# Fitting a helical minibinder to mycoredoxin

The site on this mycoredoxin, from an unclassified Caldilineaceae bacterium, posed a problem of mixed chemistry. A binder had to cover tryptophan, proline and other nonpolar side chains while accommodating the charges and backbone polar groups beside them.

Target sequence: MSDQKDSQVVVYSTTWCPDCIMAKKVLDSMKVDYTDINIEQDPDAVETVLSINNGSRSVPTIVFADGSTLTEPSVVVLRNRIEELSLAG

Starting 88-residue minibinder: ELLDLALEILEDVYETGVENFKKMSPKDYERFAESFYQLFKKFLNDILDGSSESRRRLQKKYEDLMERFYREFKNEGKFFYFYFLFLQ

Computed backbone of the complex, before any changes:
């Protein structure tokens, strides 16, 4: 039975993306489980990112289980959201 | 703590660039290098405590990574193009 932990935080990313590496390292450092979706090979993922970002393919775009999102967050903004949602492991 | 995480992230981004260097087209590397520089600038802005030591350590780290890249890749066919981008 596949767990659903991967769906609690979703990171939309692309290849060779320093900001995406930063976001994932922040999540790793706080021991947050997440699913990484590379949008370059996933048209549905692109549509999701465009919808969240009003027509912009901005990455990283991070979607939390409560429905909130962060687009291209700073380290501080991302850490604060993780703490606010009690996602740190 | 925030400074230490930023330094680690810069190292990891650098290592990603180096590990994938041969897979990157010149344009891919240009975008990567530009984005890496912008990430560094974002960290400088995020370290808002005004600590000149924290800013100095972050700047030093970036410069050390650029020097490391130059030393390891100065003889590569692609090197000159990529090195120039890092000097922006």
């Amino acid at each position: 039975m596949s767990d659903q932990k991967d769906s609690q935080v979703v990171v939309y990313s692309t290849t060779w993306c320093p900001d995406c590496i930063m976001a994932k390292k922040v999540l790793d450092s706080m021991k947050v489980d997440y699913t990484d979706i590379n949008i370059e090979q996933d048209p549905d993922a692109v549509e999701t990112v465009l919808s969240i970002n009003n027509g912009s393919r901005s990455v990283p775009t991070i979607v939390f289980a409560d429905g909130s999102t962060l687009t291209e967050p700073s380290v501080v903004v991302l850490r604060n959201r993780i703490e606010e949602l009690s996602l740190a492991g | 703590e925030l400074l230490d995480l930023a330094l680690e992230i810069l190292e990891d981004v650098y290592e990603t660039g180096v590990e994938n260097f041969k897979k990157m087209s010149p344009k891919d590397y240009e975008r990567f290098a530009e984005s890496f520089y912008q990430l560094f600038k974002k960290f400088l802005n995020d370290i808002l405590d005004g600590s000149s030591e924290s800013r100095r350590r972050l700047q030093k780290k970036y410069e050390d990574l650029m020097e490391r890249f130059y030393r390891e890749f100065k003889n590569e066919g692609k090197f000159f193009y990529f090195y120039f981008l890092f000097l922006q």

All structures described here were predicted by computer, and each outcome was calculated from the modelled interface rather than measured. Every trial mutated the parent, meaning the best design up to that point.

## Trial 1: E1W/D28W

E1W/D28W ranked far lower than the starting design. The binder's Asp28, in helix 2, had rested against the target's Trp16, while its N-terminal Glu1 had no consistent partner. The mutant could not be placed reliably, so crowding by the new indole at position 28 was only a possible explanation.

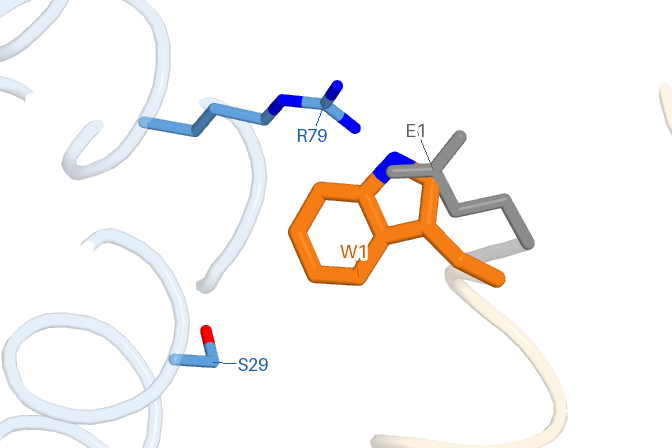
E1W near the target's Ser29 and Arg79, with the old side chain in gray, the new one in orange and target residues in blue. Here and below, any dashes link polar atoms that lie close in one sampled model; a bond that most other predictions lack is treated as absent in the text.

## Trial 2: K23R/L39E

K23R/L39E was computed to be strongly unfavorable. In the parent, Lys23 of helix 1 met the target's Trp16, and Leu39 of helix 2 covered the target's Pro18 and Met22. No dependable complex emerged for the mutant. Arginine preserved the charge at 23, so the likelier cost was burying a carboxylate against nonpolar side chains at 39.

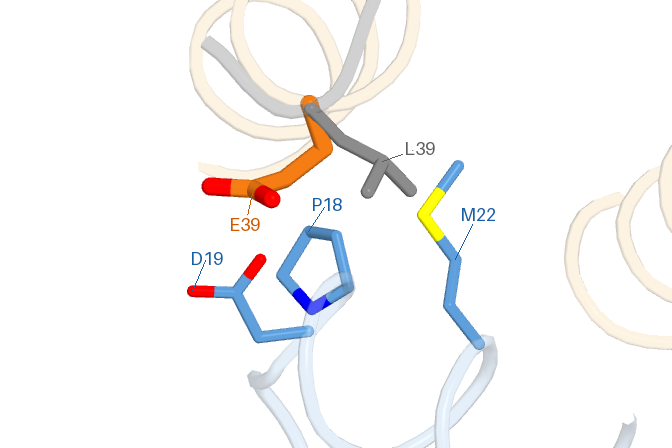
L39E beside the target's Pro18, Asp19 and Met22.

## Trial 3: V13M/S35L

V13M/S35L came out far behind in the prediction. The binder's Val13, in helix 1, had touched the target's Pro18 and Ile21, and its Ser35 reached the same proline from helix 2. Larger side chains may have overfilled this space, although the mutant's position on the target was too uncertain to show it.

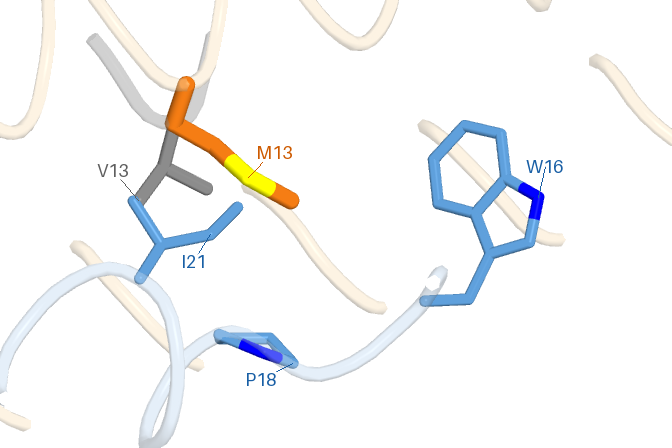
V13M with the target's Trp16, Pro18 and Ile21.

## Trial 4: S35G/G50E

S35G/G50E ranked higher and became the parent. Gly35 only grazed the target's Pro18, where serine had made full contact, and loop position 50 had no regular partner before or after. Further along helix 2, the binder's Lys42 gained a hydrogen bond to the backbone of target Glu72, and its Asp46 gained hydrogen bonds to target Ser74 and the Val75 backbone. Removing a side chain may have let the helix settle, but the two mutations were not tested separately.

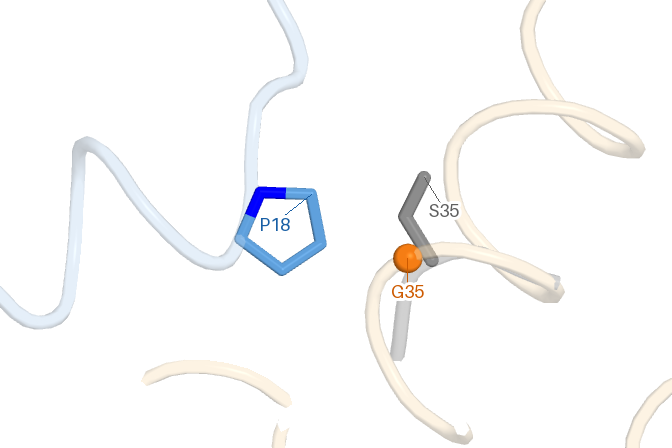
S35G next to the target's Pro18.

## Trial 5: G35H/D46I

The prediction put G35H/D46I far behind the new parent. Histidine added bulk beside the target's Pro18, and isoleucine removed the carboxylate that had bonded to the target's Ser74 and Val75. Either could have been costly, and the model offered no trustworthy arrangement to distinguish them.

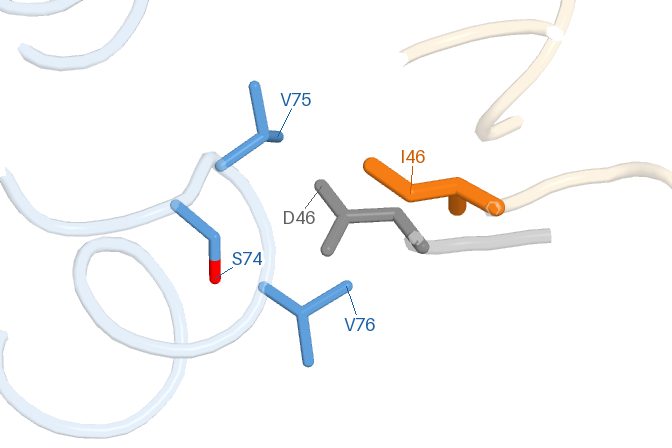
D46I facing the target's Ser74, Val75 and Val76.

## Trial 6: K23Y/D28E

K23Y/D28E ranked about level with the parent and was not kept. Tyr23 gave up the lysine's contact with the target's Trp16. Glu28 still touched that ring but lay near the like-charged target Glu40, and the binder's Lys42 slipped off target Ser74. These apparent drawbacks made little net difference, suggesting that the contact from position 23 was dispensable.

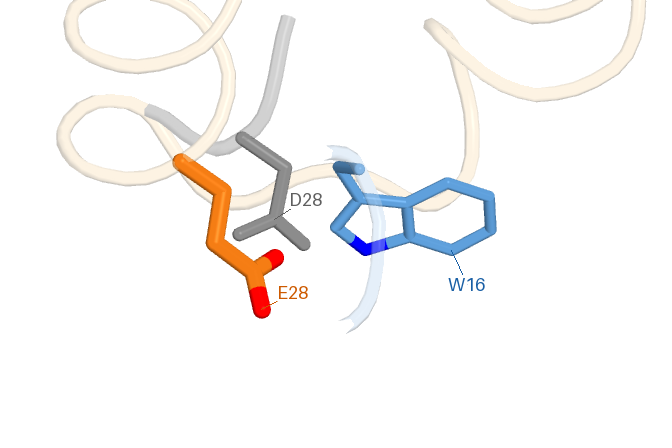
D28E alongside the target's Trp16.

## Trial 7: M24L/D46N

M24L/D46N ranked much lower. Leu24, in a binder loop, retained the methionine's contact with the target's Trp16, but Asn46 lost the aspartate's hold on target Ser74, Val75 and Val76. The binder's Asp28 and Lys42 also parted from target Trp16 and Ser74, respectively. Since asparagine is about the size of aspartate but neutral, the loss pointed to a role for the carboxylate.

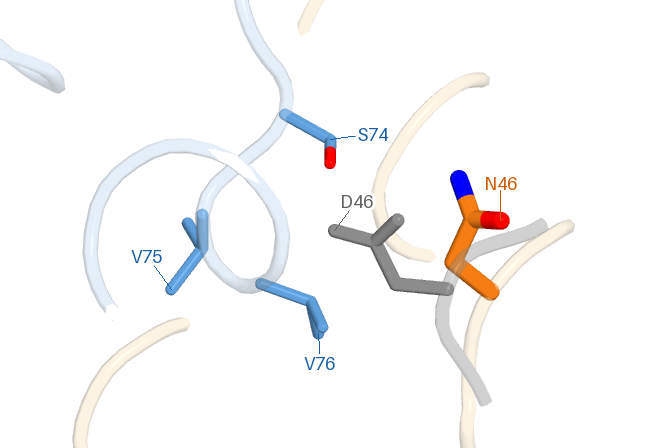
D46N with the target's Ser74, Val75 and Val76.

## Trial 8: E1K/L39F

With E1K/L39F the ranking was essentially unchanged, and the parent stayed. Lys1 lost the salt bridge that Glu1 made to the target's Arg79 in this parent. Phe39 reached target Asp19 as well as Pro18 and Met22, and the binder's Asp46 added packing against target Ser74. However, binder Met24 and Asp28 left target Trp16, and binder Phe32 left Pro18. Gains and losses apparently cancelled.

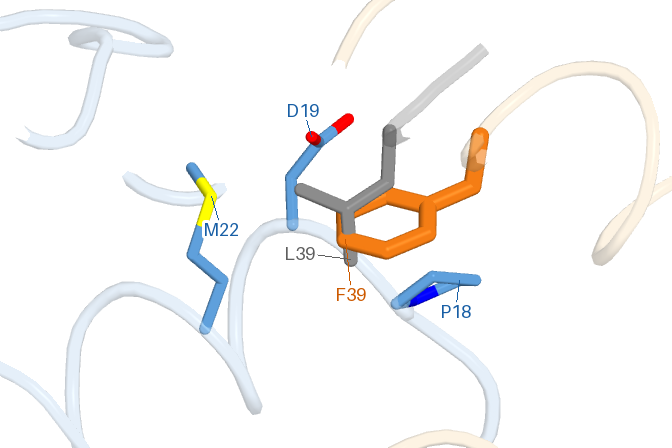
L39F beside the target's Pro18, Asp19 and Met22.

## Trial 9: E1Y/L2Y

E1Y/L2Y was computed to be unfavorable. At the start of helix 1, Tyr2 extended the leucine's contact with target Val75 to include Val76, while Tyr1 forfeited the salt bridge to target Arg79. The binder's Asp46 lost its hydrogen bonds and its contact with Val76, perhaps because the aromatic ring competed for that patch.

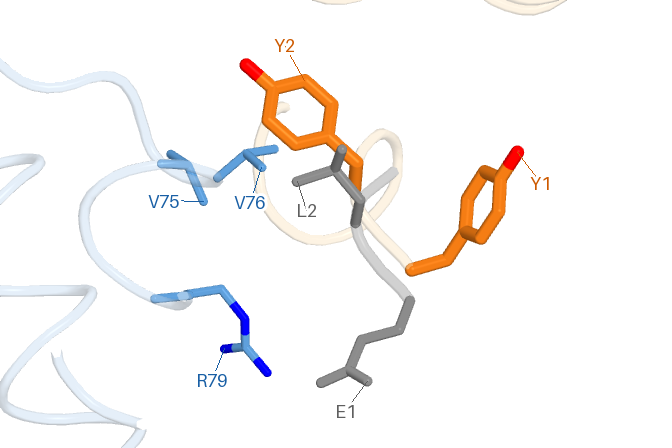
L2Y and E1Y near the target's Val75, Val76 and Arg79.

## Trial 10: V13S/D46E

V13S/D46E came out far behind the parent. Ser13 still met the target's Pro18 but no longer its Ile21. Glu46 kept the aspartate's hydrogen bonds and added one to the backbone of target Val76, while binder Lys42 gained one to the backbone of target Pro73. A polar serine in a nonpolar patch, or the cost of ordering a longer acidic side chain, may have outweighed the extra bonds.

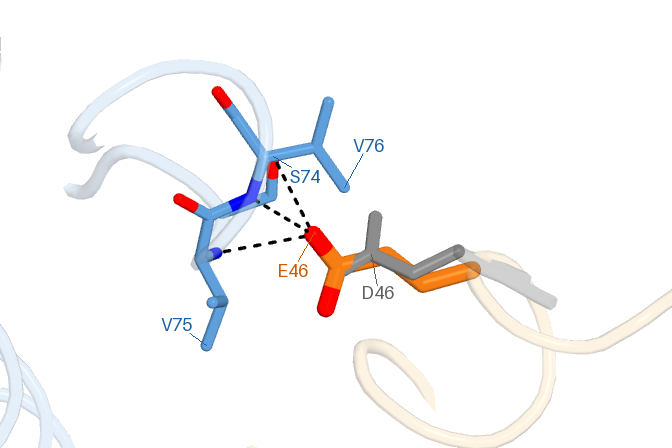
D46E facing the target's Ser74, Val75 and Val76.

## Trial 11: A6M/D12E

A6M/D12E came out ahead in the prediction, and both helix 1 mutations were carried forward. Glu12 preserved the aspartate's salt bridge to the target's Lys25, and its longer chain now lay against that lysine and target Ile21. This added packing was a plausible source of the gain. Position 6 made no lasting target contact as either residue, though an indirect contribution remained possible.

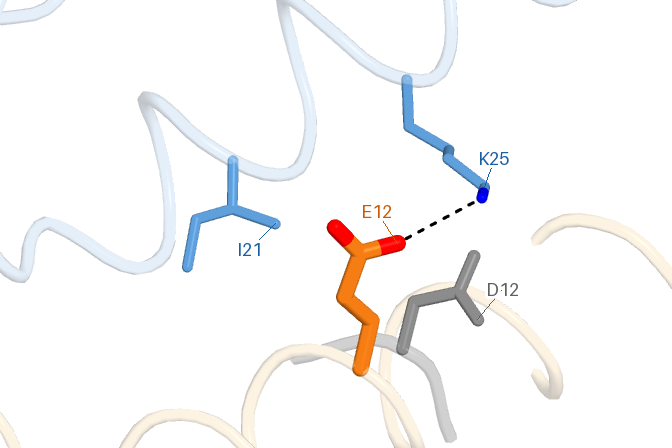
D12E with the target's Ile21 and Lys25.

## Trial 12: F36L/D46Y

F36L/D46Y ranked lower than the updated parent. Position 36, in helix 2, only skimmed the target's Pro18 with either side chain. Tyr46 leaned on target Val76 but lacked the aspartate's hydrogen bonds, a likely part of the cost. The binder's Lys23 also lost contact with target Trp16.

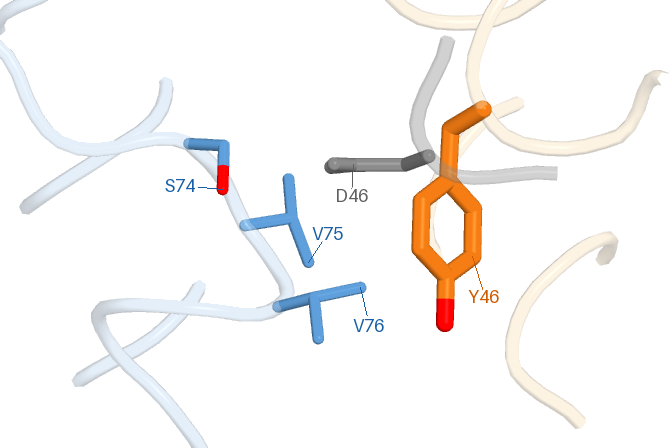
D46Y beside the target's Ser74, Val75 and Val76.

## Trial 13: V13A/F36L

The computed effect of V13A/F36L was unfavorable. Ala13 touched the target's Pro18 and Ile21 as valine had, and Leu36 remained marginal to Pro18, so the contacts did not explain the result. The smaller side chains may have packed less snugly, at the interface or within the binder.

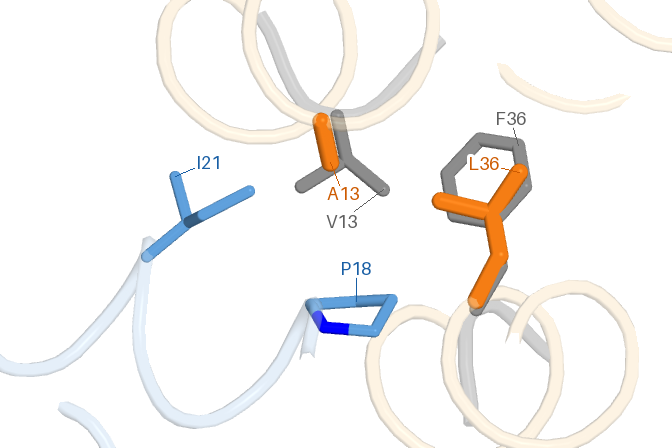
V13A and F36L near the target's Pro18 and Ile21.

## Trial 14: E30R/F43M

E30R/F43M was computed to be favorable and became the parent. In helix 2, Phe43 had touched the target's Met22 and Val75, whereas Met43 met only Val75. Meanwhile, the binder's Leu2 gained contact with target Val76 and Arg79. Flexible methionine may have allowed a closer fit, although the charge reversal at 30, which had no stable target partner, could also have contributed.

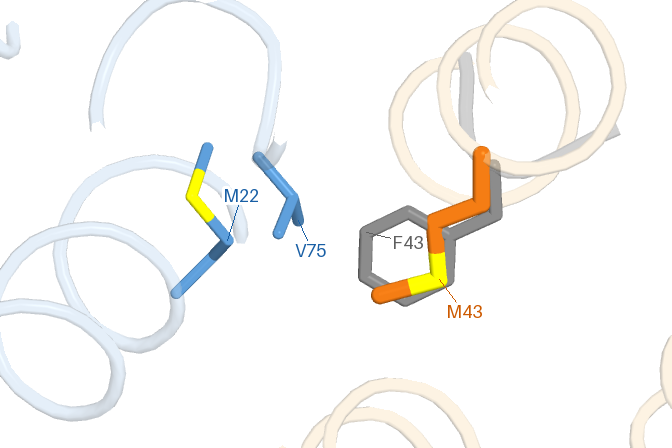
F43M with the target's Met22 and Val75.

## Trial 15: T16V/M66I

T16V/M66I came out roughly even with the parent and was set aside. Val16, in helix 1, lay against the target's Ile21 as the similarly shaped threonine had, suggesting that the hydroxyl mattered little. Position 66, in helix 3, stayed out of the interface.

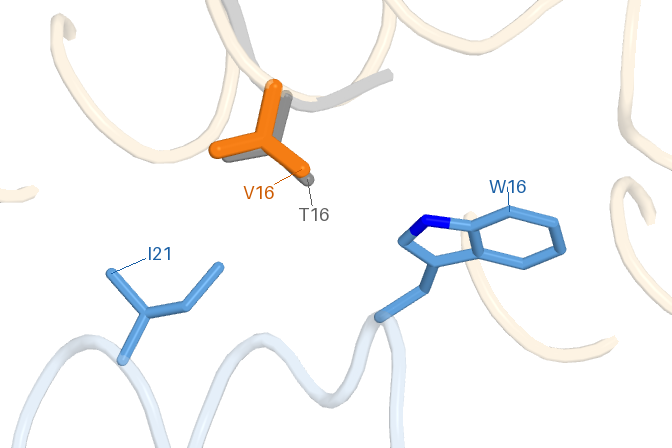
T16V near the target's Trp16 and Ile21.

## Trial 16: E1S/D64E

E1S/D64E left the ranking about where it was, and the parent was retained. Glu1 no longer had a persistent target partner in this parent, and neither Ser1 nor position 64 in helix 3 found one. The binder's Leu2 lost contact with target Arg79 at no evident cost.

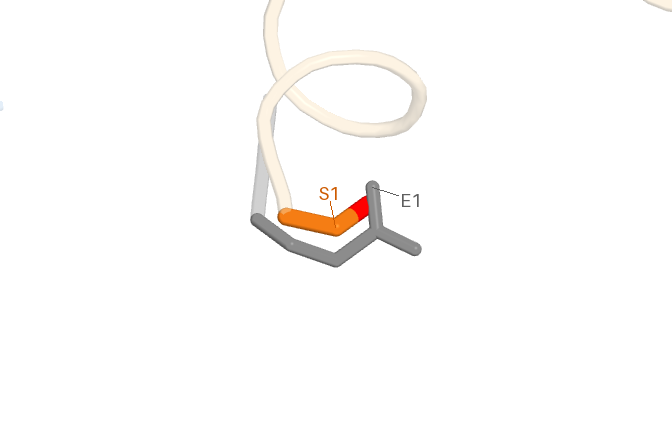
E1S, with no target residue close enough to be drawn.

## The final design

The best design was the one from trial 14. It carried A6M/D12E/E30R/S35G/F43M/G50E, ranked far higher than the start and had a confidently predicted interface.

Final sequence: ELLDLMLEILEEVYETGVENFKKMSPKDYRRFAEGFYQLFKKMLNDILDESSESRRRLQKKYEDLMERFYREFKNEGKFFYFYFLFLQ

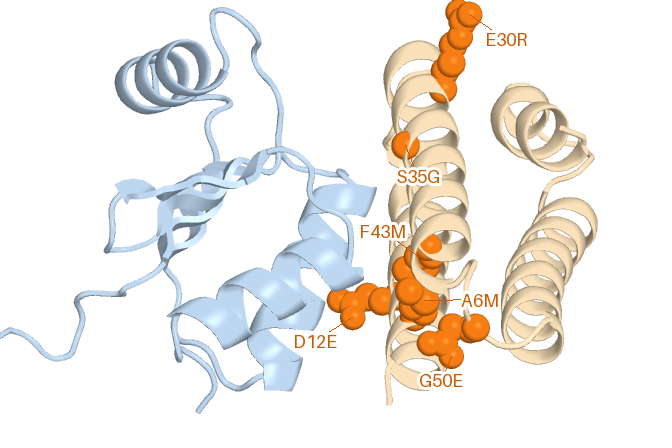
The final complex, with the target in pale blue, the binder in pale orange and side chains that differ from the start as orange spheres.

## What this target wants from a binder

The predictions favored a nonpolar center, with binder Ile9, Val13, Phe32 and Leu39 covering target Pro18, Ile21 and Met22. Beside it, binder Asn20, Lys23, Met24, Asp28 and Phe32 surrounded target Trp16, while binder Met43 and Leu2 met target Val75 and Val76. The favored designs had glycine at 35, leaving room for Pro18.

Charged binder residues held the edges. Glu12 paired with target Lys25, and Lys42 engaged target Asp19 and the backbone of Glu72 and Pro73. Asp46 bonded to target Ser74 and the backbone of Val75 and Val76, at the start of a helix, where free amide groups suit a carboxylate.

The predictions argued against replacing Val13 or Asp46, adding bulk at 35, placing an acid at 39 or shrinking Phe36, with the caution that each was tested alongside another mutation. Overall, they favored a close, uncrowded fit around the target's Pro18 with the polar anchors intact.